A methionine in a loop just past a helix is the landmark of this site. The target is a phage tail assembly protein from Pseudomonadota, and the binder is a nanobody.

Target sequence: MNLNDNNDPGVIDVTPKPSSAPNNAAGEVTLDTPVQRGSQTITKVVVRKPRSGELRGTSLSALMQMDVIALTMVLPRVTVPTLTKPEIEALEPSDLAQLGAEMVNFLLPSADRIPASQST

Starting nanobody: EVQLLESGGGEVQPGGSLRLSCAASGFTGSFVRMSWYRQAPGKQREWVSVIEVAGFTRYAESVKGRFTISRDNAKNTLYLQMSSLRAEDTAVYYCAKFIVYGDILFKYWGQGTLVTVKP

Predicted structure:
Amino acid sequence: MNLNDNNDPGVIDVTPKPSSAPNNAAGEVTLDTPVQRGSQTITKVVVRKPRSGELRGTSLSALMQMDVIALTMVLPRVTVPTLTKPEIEALEPSDLAQLGAEMVNFLLPSADRIPASQST
Amino acid sequence: EVQLLESGGGEVQPGGSLRLSCAASGFTGSFVRMSWYRQAPGKQREWVSVIEVAGFTRYAESVKGRFTISRDNAKNTLYLQMSSLRAEDTAVYYCAKFIVYGDILFKYWGQGTLVTVKP
């Protein structure tokens, strides 16, 4: 998340979580619509910190705005388990946006990155 | 003219509540995120909460379950609802906004609003 250094939530949580909800690991997204891969079901995906060469073919601006073409190009390079381009293209928009948010976090200066996520 | 203007700070008893606001005006470019930070006397500024593109929100562990970030897009205003306040929450609270324009990331800070939790 924010390079796992900078993260926050939710107006909707009128119920204080008793001792907290389960937390995702740093950079981890729990997909609302799991990816099916034959008999496998992928429910959780980690976006790891990209190396600069892994951003090739796109721009920082496009990634920070969560441009779909840019995300589709880069996410296969930085997801664990690796998601293929067709799998990324088949994601629900909200799941793509969650993965994109993790990507944006790694593109910010280290002082501005959100620490390991305590999201739902 | 670009501005972030925080308000809503003040003195409160332990266990009390405050709602901070941050009014944003004059911005162009594409939204990246808005955040709350705080700085207690003699300490480094620390991150408190963020709202990101697509509306995702996240919190520092020290405030999770007690603070709620939200944004009113029509009013271009960020909020931090703080409850169950403790002495360690005493700090100047700052709003920050990130935008991107022309492949350049811009970060803006507000002036800060003081929150004091007194016994």

All structures and binding outcomes here are computed predictions, not observations. Numbering is sequential along each chain. Each design edits the parent, meaning the best binder so far.

Problem: The first design changes R to Q at position 33 in CDR1 and V to Q at position 53 in CDR2. The parent has no reliable placement on the target, so its contacts are unknown. What is the verdict?

Solution: Predicted to be detrimental. The edits remove a charge and a small hydrophobic group, but placement stays uncertain, so no contact explains the loss.

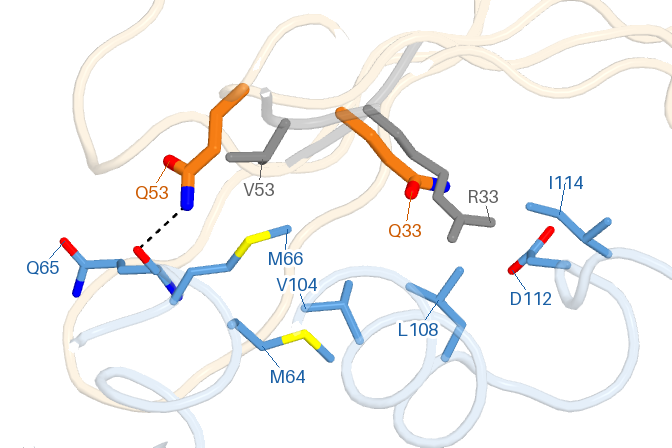
R33Q and V53Q, with old side chains gray, new ones orange, and target residues, including M66 and D112, blue. Here and below, any dashes link polar atoms that lie close in one sampled model; the description keeps to bonds found in a majority of the models.

Problem: Is complex formation favoured or disfavoured by R to G at position 33, again with V to Q at position 53?

Solution: Disfavoured, in the prediction. Glycine may loosen CDR1, but without a dependable complex the cause remains open.

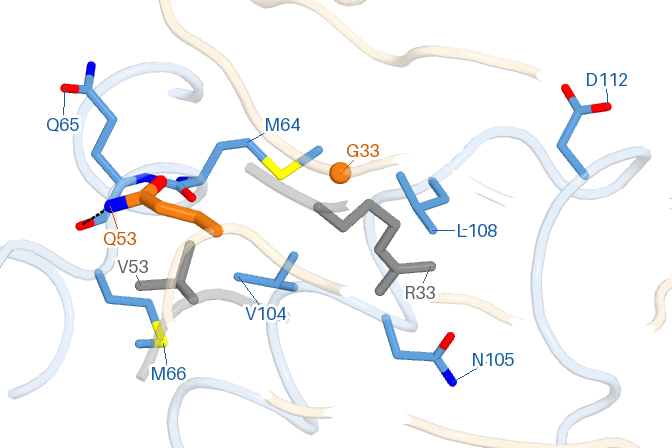
R33G and V53Q, with target residues including Q65, M66 and L108.

Problem: Predict the consequence for target engagement of V to H at position 50 and R to T at position 58, both in CDR2.

Solution: Weaker engagement is expected. Neither the old nor the new residues have trustworthy contacts to explain it.

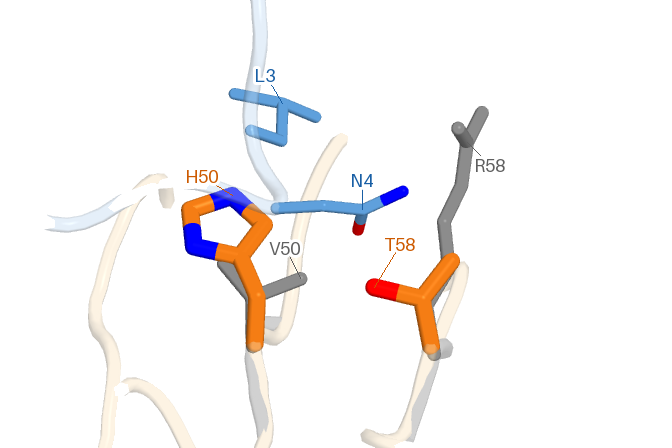
V50H and R58T near target L3 and N4, with the parent overlaid on the new pose.

Problem: How would T to L at position 57, in CDR2, change the interaction?

Solution: It is predicted to change little. The more hydrophobic side chain leaves the placement unresolved, and the parent stays.

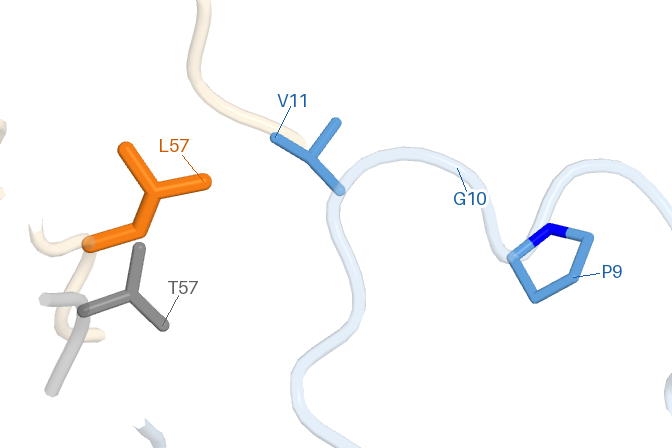
T57L with target P9, G10 and V11.

Problem: Is there any binding benefit from D to K at position 103, a charge reversal in CDR3?

Solution: None, it is a predicted liability. The complex is too uncertain to tie this to any target charge.

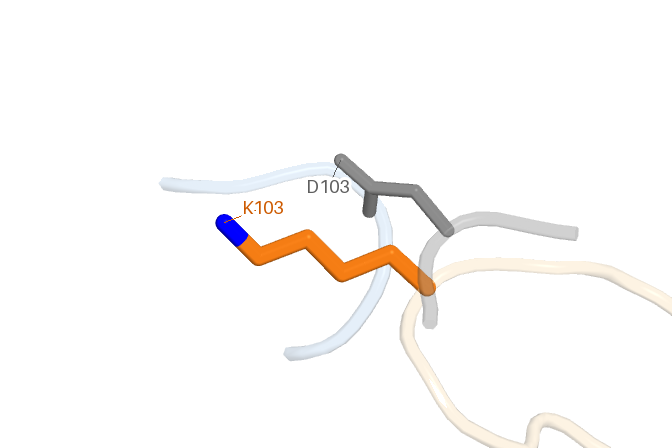
D103K, with the parent overlaid on the new pose and no target residue close enough to draw.

Problem: What is the verdict on V to I at position 53, which adds one carbon to a side chain with no established contacts?

Solution: Neutral, as computed. I53 rests against target Q65 and M66, but these identifiable contacts bring no clear advantage, and the edit is dropped.

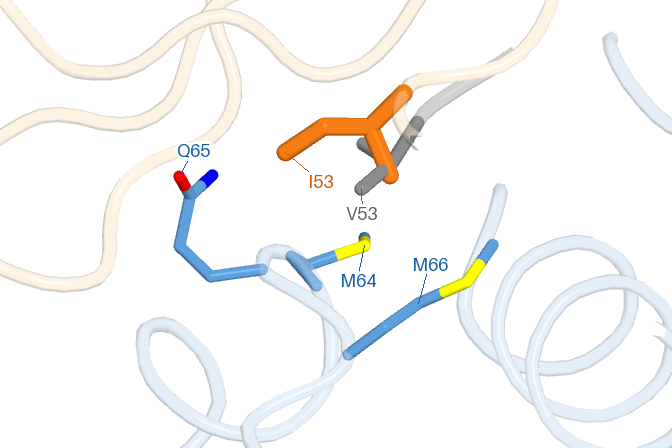
V53I with target M64, Q65 and M66, the parent overlaid on the new pose.

Problem: Is complex formation favoured by R to M at position 58 in CDR2 together with V to F at position 100 in CDR3?

Solution: It is predicted to be disfavoured. The added hydrophobic surface yields no settled placement, and the two edits' effects cannot be separated.

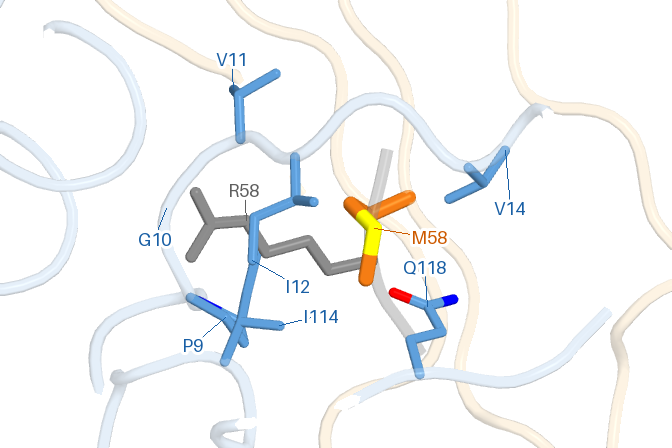
R58M with target residues including V11, I12 and I114.

Problem: Predict the consequence of E to W at position 52 and A to L at position 54, both in CDR2 of the still unplaced parent.

Solution: Stronger engagement is predicted, and this becomes the parent. W52 lies against target M66, A101, V104 and N105, while L54 meets target M66 and A97. Larger nonpolar side chains plausibly suit this mostly hydrophobic patch, although neither edit can take the credit alone.

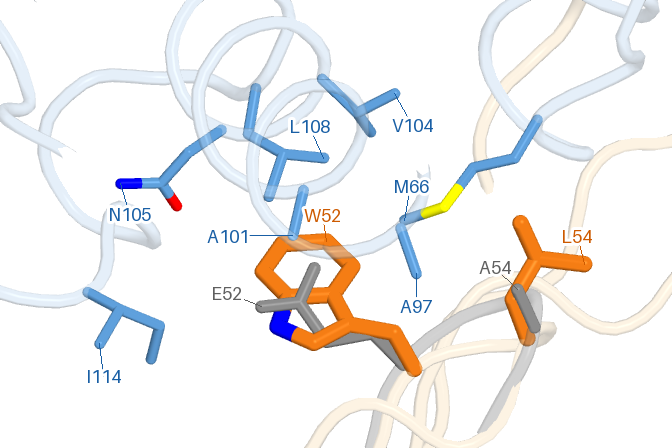
E52W and A54L with target residues including M66, A97 and V104, the parent overlaid on the new pose.

Problem: In CDR3, F98 touches target L108 and D112. How would F to D at position 98 change the interaction?

Solution: It would weaken it, by prediction, and the binder loses its defined placement. Aspartate probably gives up nonpolar contact with target L108 while bringing a like charge toward target D112.

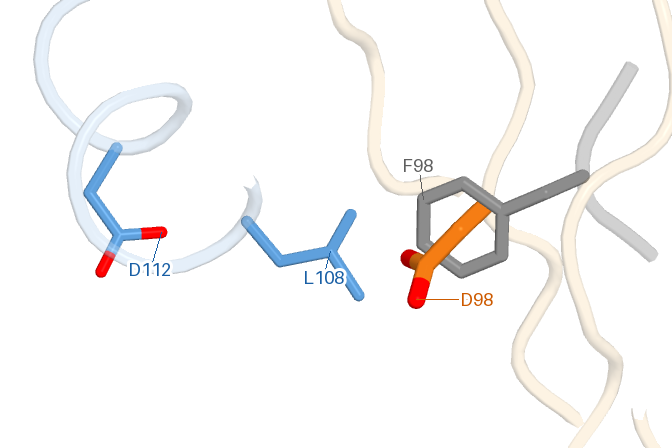
F98D with target L108 and D112.

Problem: V100 in CDR3 sits against target S61, M64 and Q65. Is there any binding benefit from V to M at position 100?

Solution: No predicted benefit, and no harm. M100 keeps target S61 and M64 but not Q65, the binder shifts, and its D103 loses a hydrogen bond to the target S61 backbone. These losses seem tolerable, but the parent keeps valine.

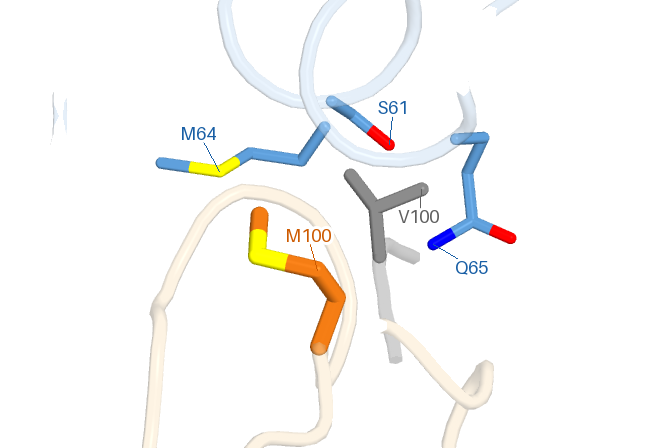
V100M with target S61, M64 and Q65.

Problem: Binder V53 touches target Q65 and M66, and binder F98 touches target L108 and D112. What is the verdict on V to N at position 53 with F to V at position 98?

Solution: Detrimental in the prediction, with no reliable placement left. Valine may be too short to reach target L108, though this pair alone cannot assign the blame.

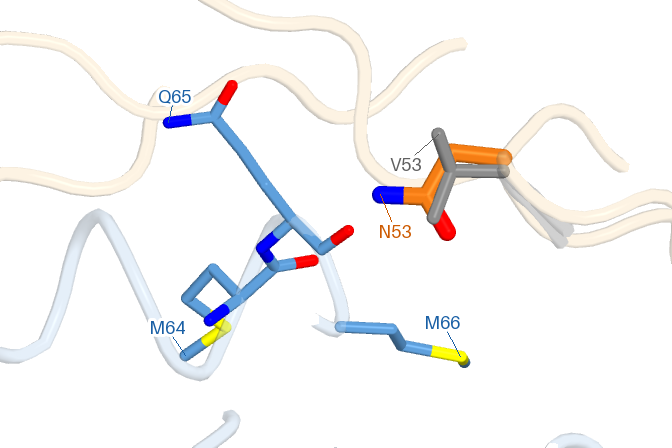
V53N with target M64, Q65 and M66, the variant overlaid on the parent's pose.

Problem: Binder D103 hydrogen bonds to the target S61 backbone, and binder V53 meets target Q65 and M66. Is complex formation favoured by V to W at position 53 with D to N at position 103?

Solution: Disfavoured, as modelled, and the placement becomes uncertain. Tryptophan might crowd the surface around target M66, or asparagine might disturb the backbone bond.

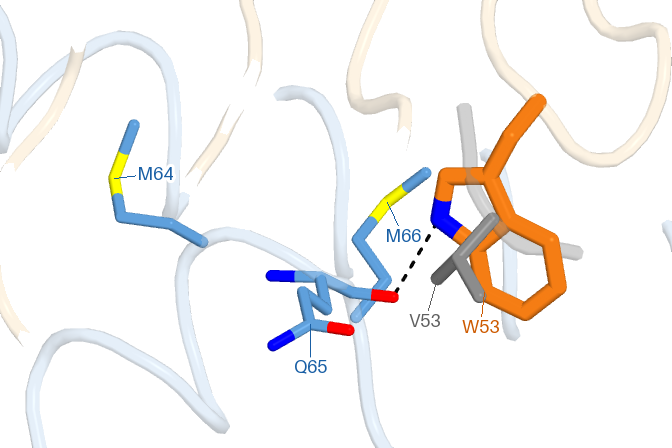
V53W with target M64, Q65 and M66.

Problem: F31 in CDR1 makes no consistent contact with the target. Predict the consequence of F to N at position 31.

Solution: Stronger engagement is expected, and the edit is carried forward. N31 has no lasting contact either, but the binder shifts and its W52 gains target L108. The effect is presumably indirect, perhaps through the shape of CDR1.

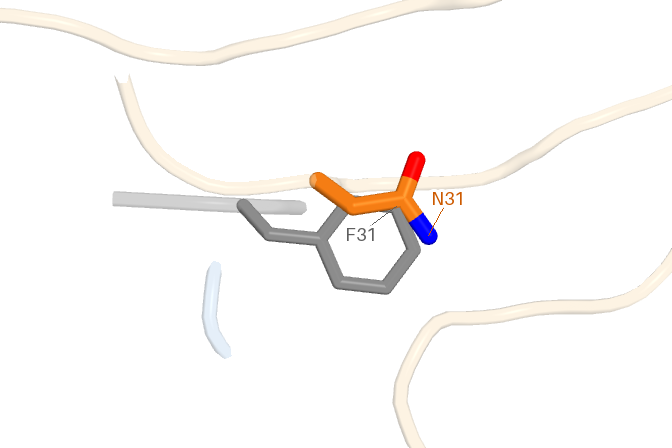
F31N, with no target residue near enough to draw.

Problem: With binder V53 still against target Q65 and M66, how would V to N at position 53 alone change the interaction?

Solution: The prediction is essentially unchanged, so valine stays. N53 hydrogen bonds to the target Q65 backbone, while a shift takes binder W52 off target L108, and the two effects may cancel. This points toward position 98 in the earlier paired loss, although that parent was different.

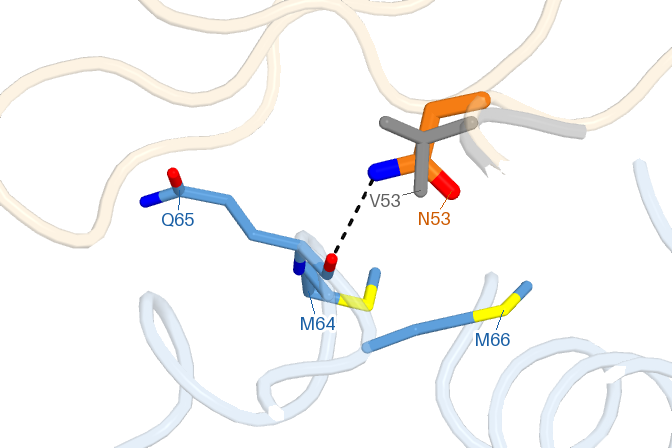
V53N with target M64, Q65 and M66.

Problem: F56 in CDR2 leans on target Q98 and A101. Is there any binding benefit from F to V at position 56?

Solution: Yes, a large predicted benefit, making this the parent. V56 keeps both contacts and adds target A97. As the binder shifts, its R58 trades a hydrogen bond to the target P115 backbone for one to target Q98. The compact valine probably lets CDR2 sit more snugly against this helix.

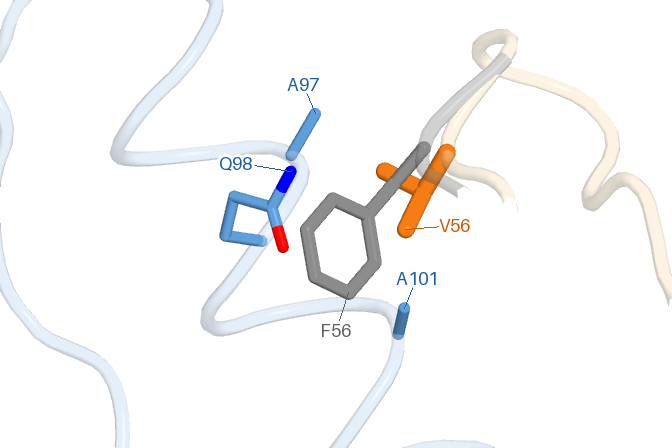
F56V with target A97, Q98 and A101.

Problem: S30 in CDR1 touches and hydrogen bonds to target Q65, while L54 in CDR2 covers target M66 and A97. What is the verdict on S to V at position 30 with L to E at position 54?

Solution: Strongly detrimental, as computed. The binder shifts, V30 touches target Q65 without the hydrogen bond, and E54 keeps target M66 but loses A97. Both the missing hydroxyl and a charge on a nonpolar patch could contribute.

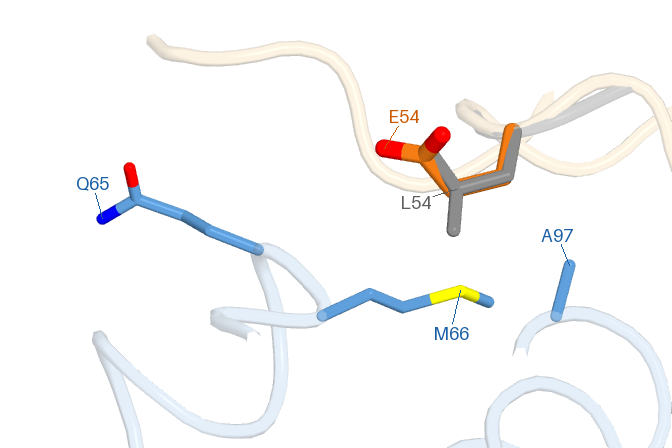
L54E with target Q65, M66 and A97, the parent overlaid on the new pose.

Problem: Binder R33 lies against target L108 and hydrogen bonds to the target D112 backbone. Is complex formation favoured or disfavoured by R to Y at position 33?

Solution: Neither, in the prediction, and the parent stays. Y33 preserves both interactions, and after a shift both it and binder W52 reach target I114. The positive charge appears dispensable, yet the added contacts bring no clear gain.

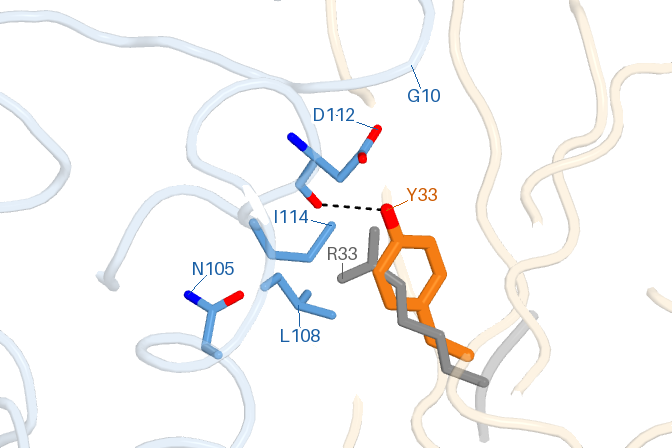
R33Y with target residues including L108, D112 and I114.

Problem: Binder R33 and F98 both contact target L108 and D112. Predict the consequence of R to Y at position 33 combined with F to L at position 98.

Solution: Stronger engagement is predicted, and both edits are kept. Y33 and W52 again reach target I114, and L98 retains target L108 and D112. With the binder repositioned, its L105 meets target P109 and its K107 hydrogen bonds to the target A111 backbone. Since tyrosine alone is neutral, leucine appears to make the difference, at least alongside Y33, perhaps by letting CDR3 settle closer.

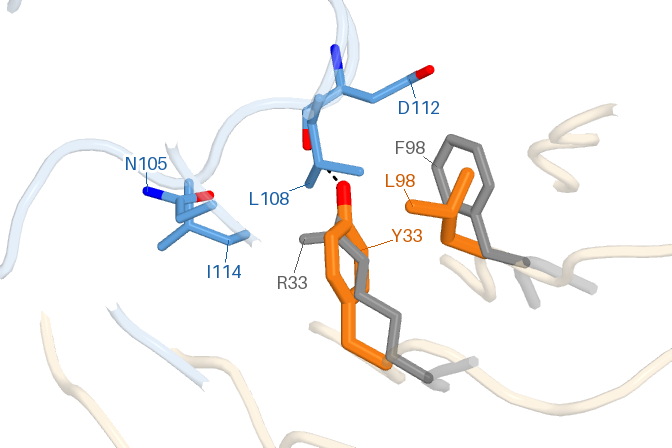
R33Y and F98L with target N105, L108, D112 and I114.

That design is the best overall, with far better predicted binding than the start. It carries N31, Y33, W52, L54, V56 and L98.

Final nanobody: EVQLLESGGGEVQPGGSLRLSCAASGFTGSNVYMSWYRQAPGKQREWVSVIWVLGVTRYAESVKGRFTISRDNAKNTLYLQMSSLRAEDTAVYYCAKLIVYGDILFKYWGQGTLVTVKP

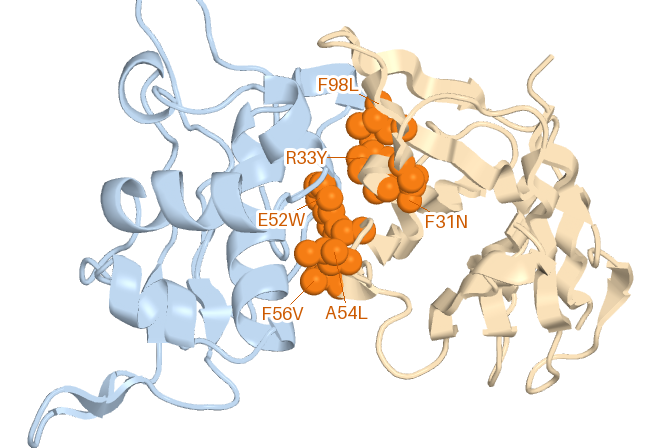
The whole final complex, with the target pale blue, the binder pale orange, and side chains that differ from the start as orange spheres.

The predictions favour a hydrophobic centre built from side chains of well-matched sizes. A large aromatic at binder position 52 spans target M66, A101, V104, N105, L108 and I114. Beside it, leucine at 54 covers target M66 and A97, and valine at 56 suits the target helix much better than phenylalanine. Leucine at 98, paired with tyrosine at 33, fits target L108 and D112. Binder W47 and V50 add contact with target I114, while binder V32, V100 and L105 gather around target M64.

Polar groups border this centre in the favoured model. Binder S30 hydrogen bonds to target Q65, and binder R58 bonds to target Q98 and forms a salt bridge with target E102. Binder Y33, D103 and K107 hold the target backbone. At binder position 31, asparagine is preferred to phenylalanine despite making no steady contact.

The predictions argue against aspartate at binder position 98 and lysine at 103. On the weaker evidence of paired edits, they also discourage glutamate at 54, valine at 30 or 98, and tryptophan at 53. They do not reliably reward extra bulk or added contacts, and twice they prefer a smaller aliphatic side chain where phenylalanine already touches the target.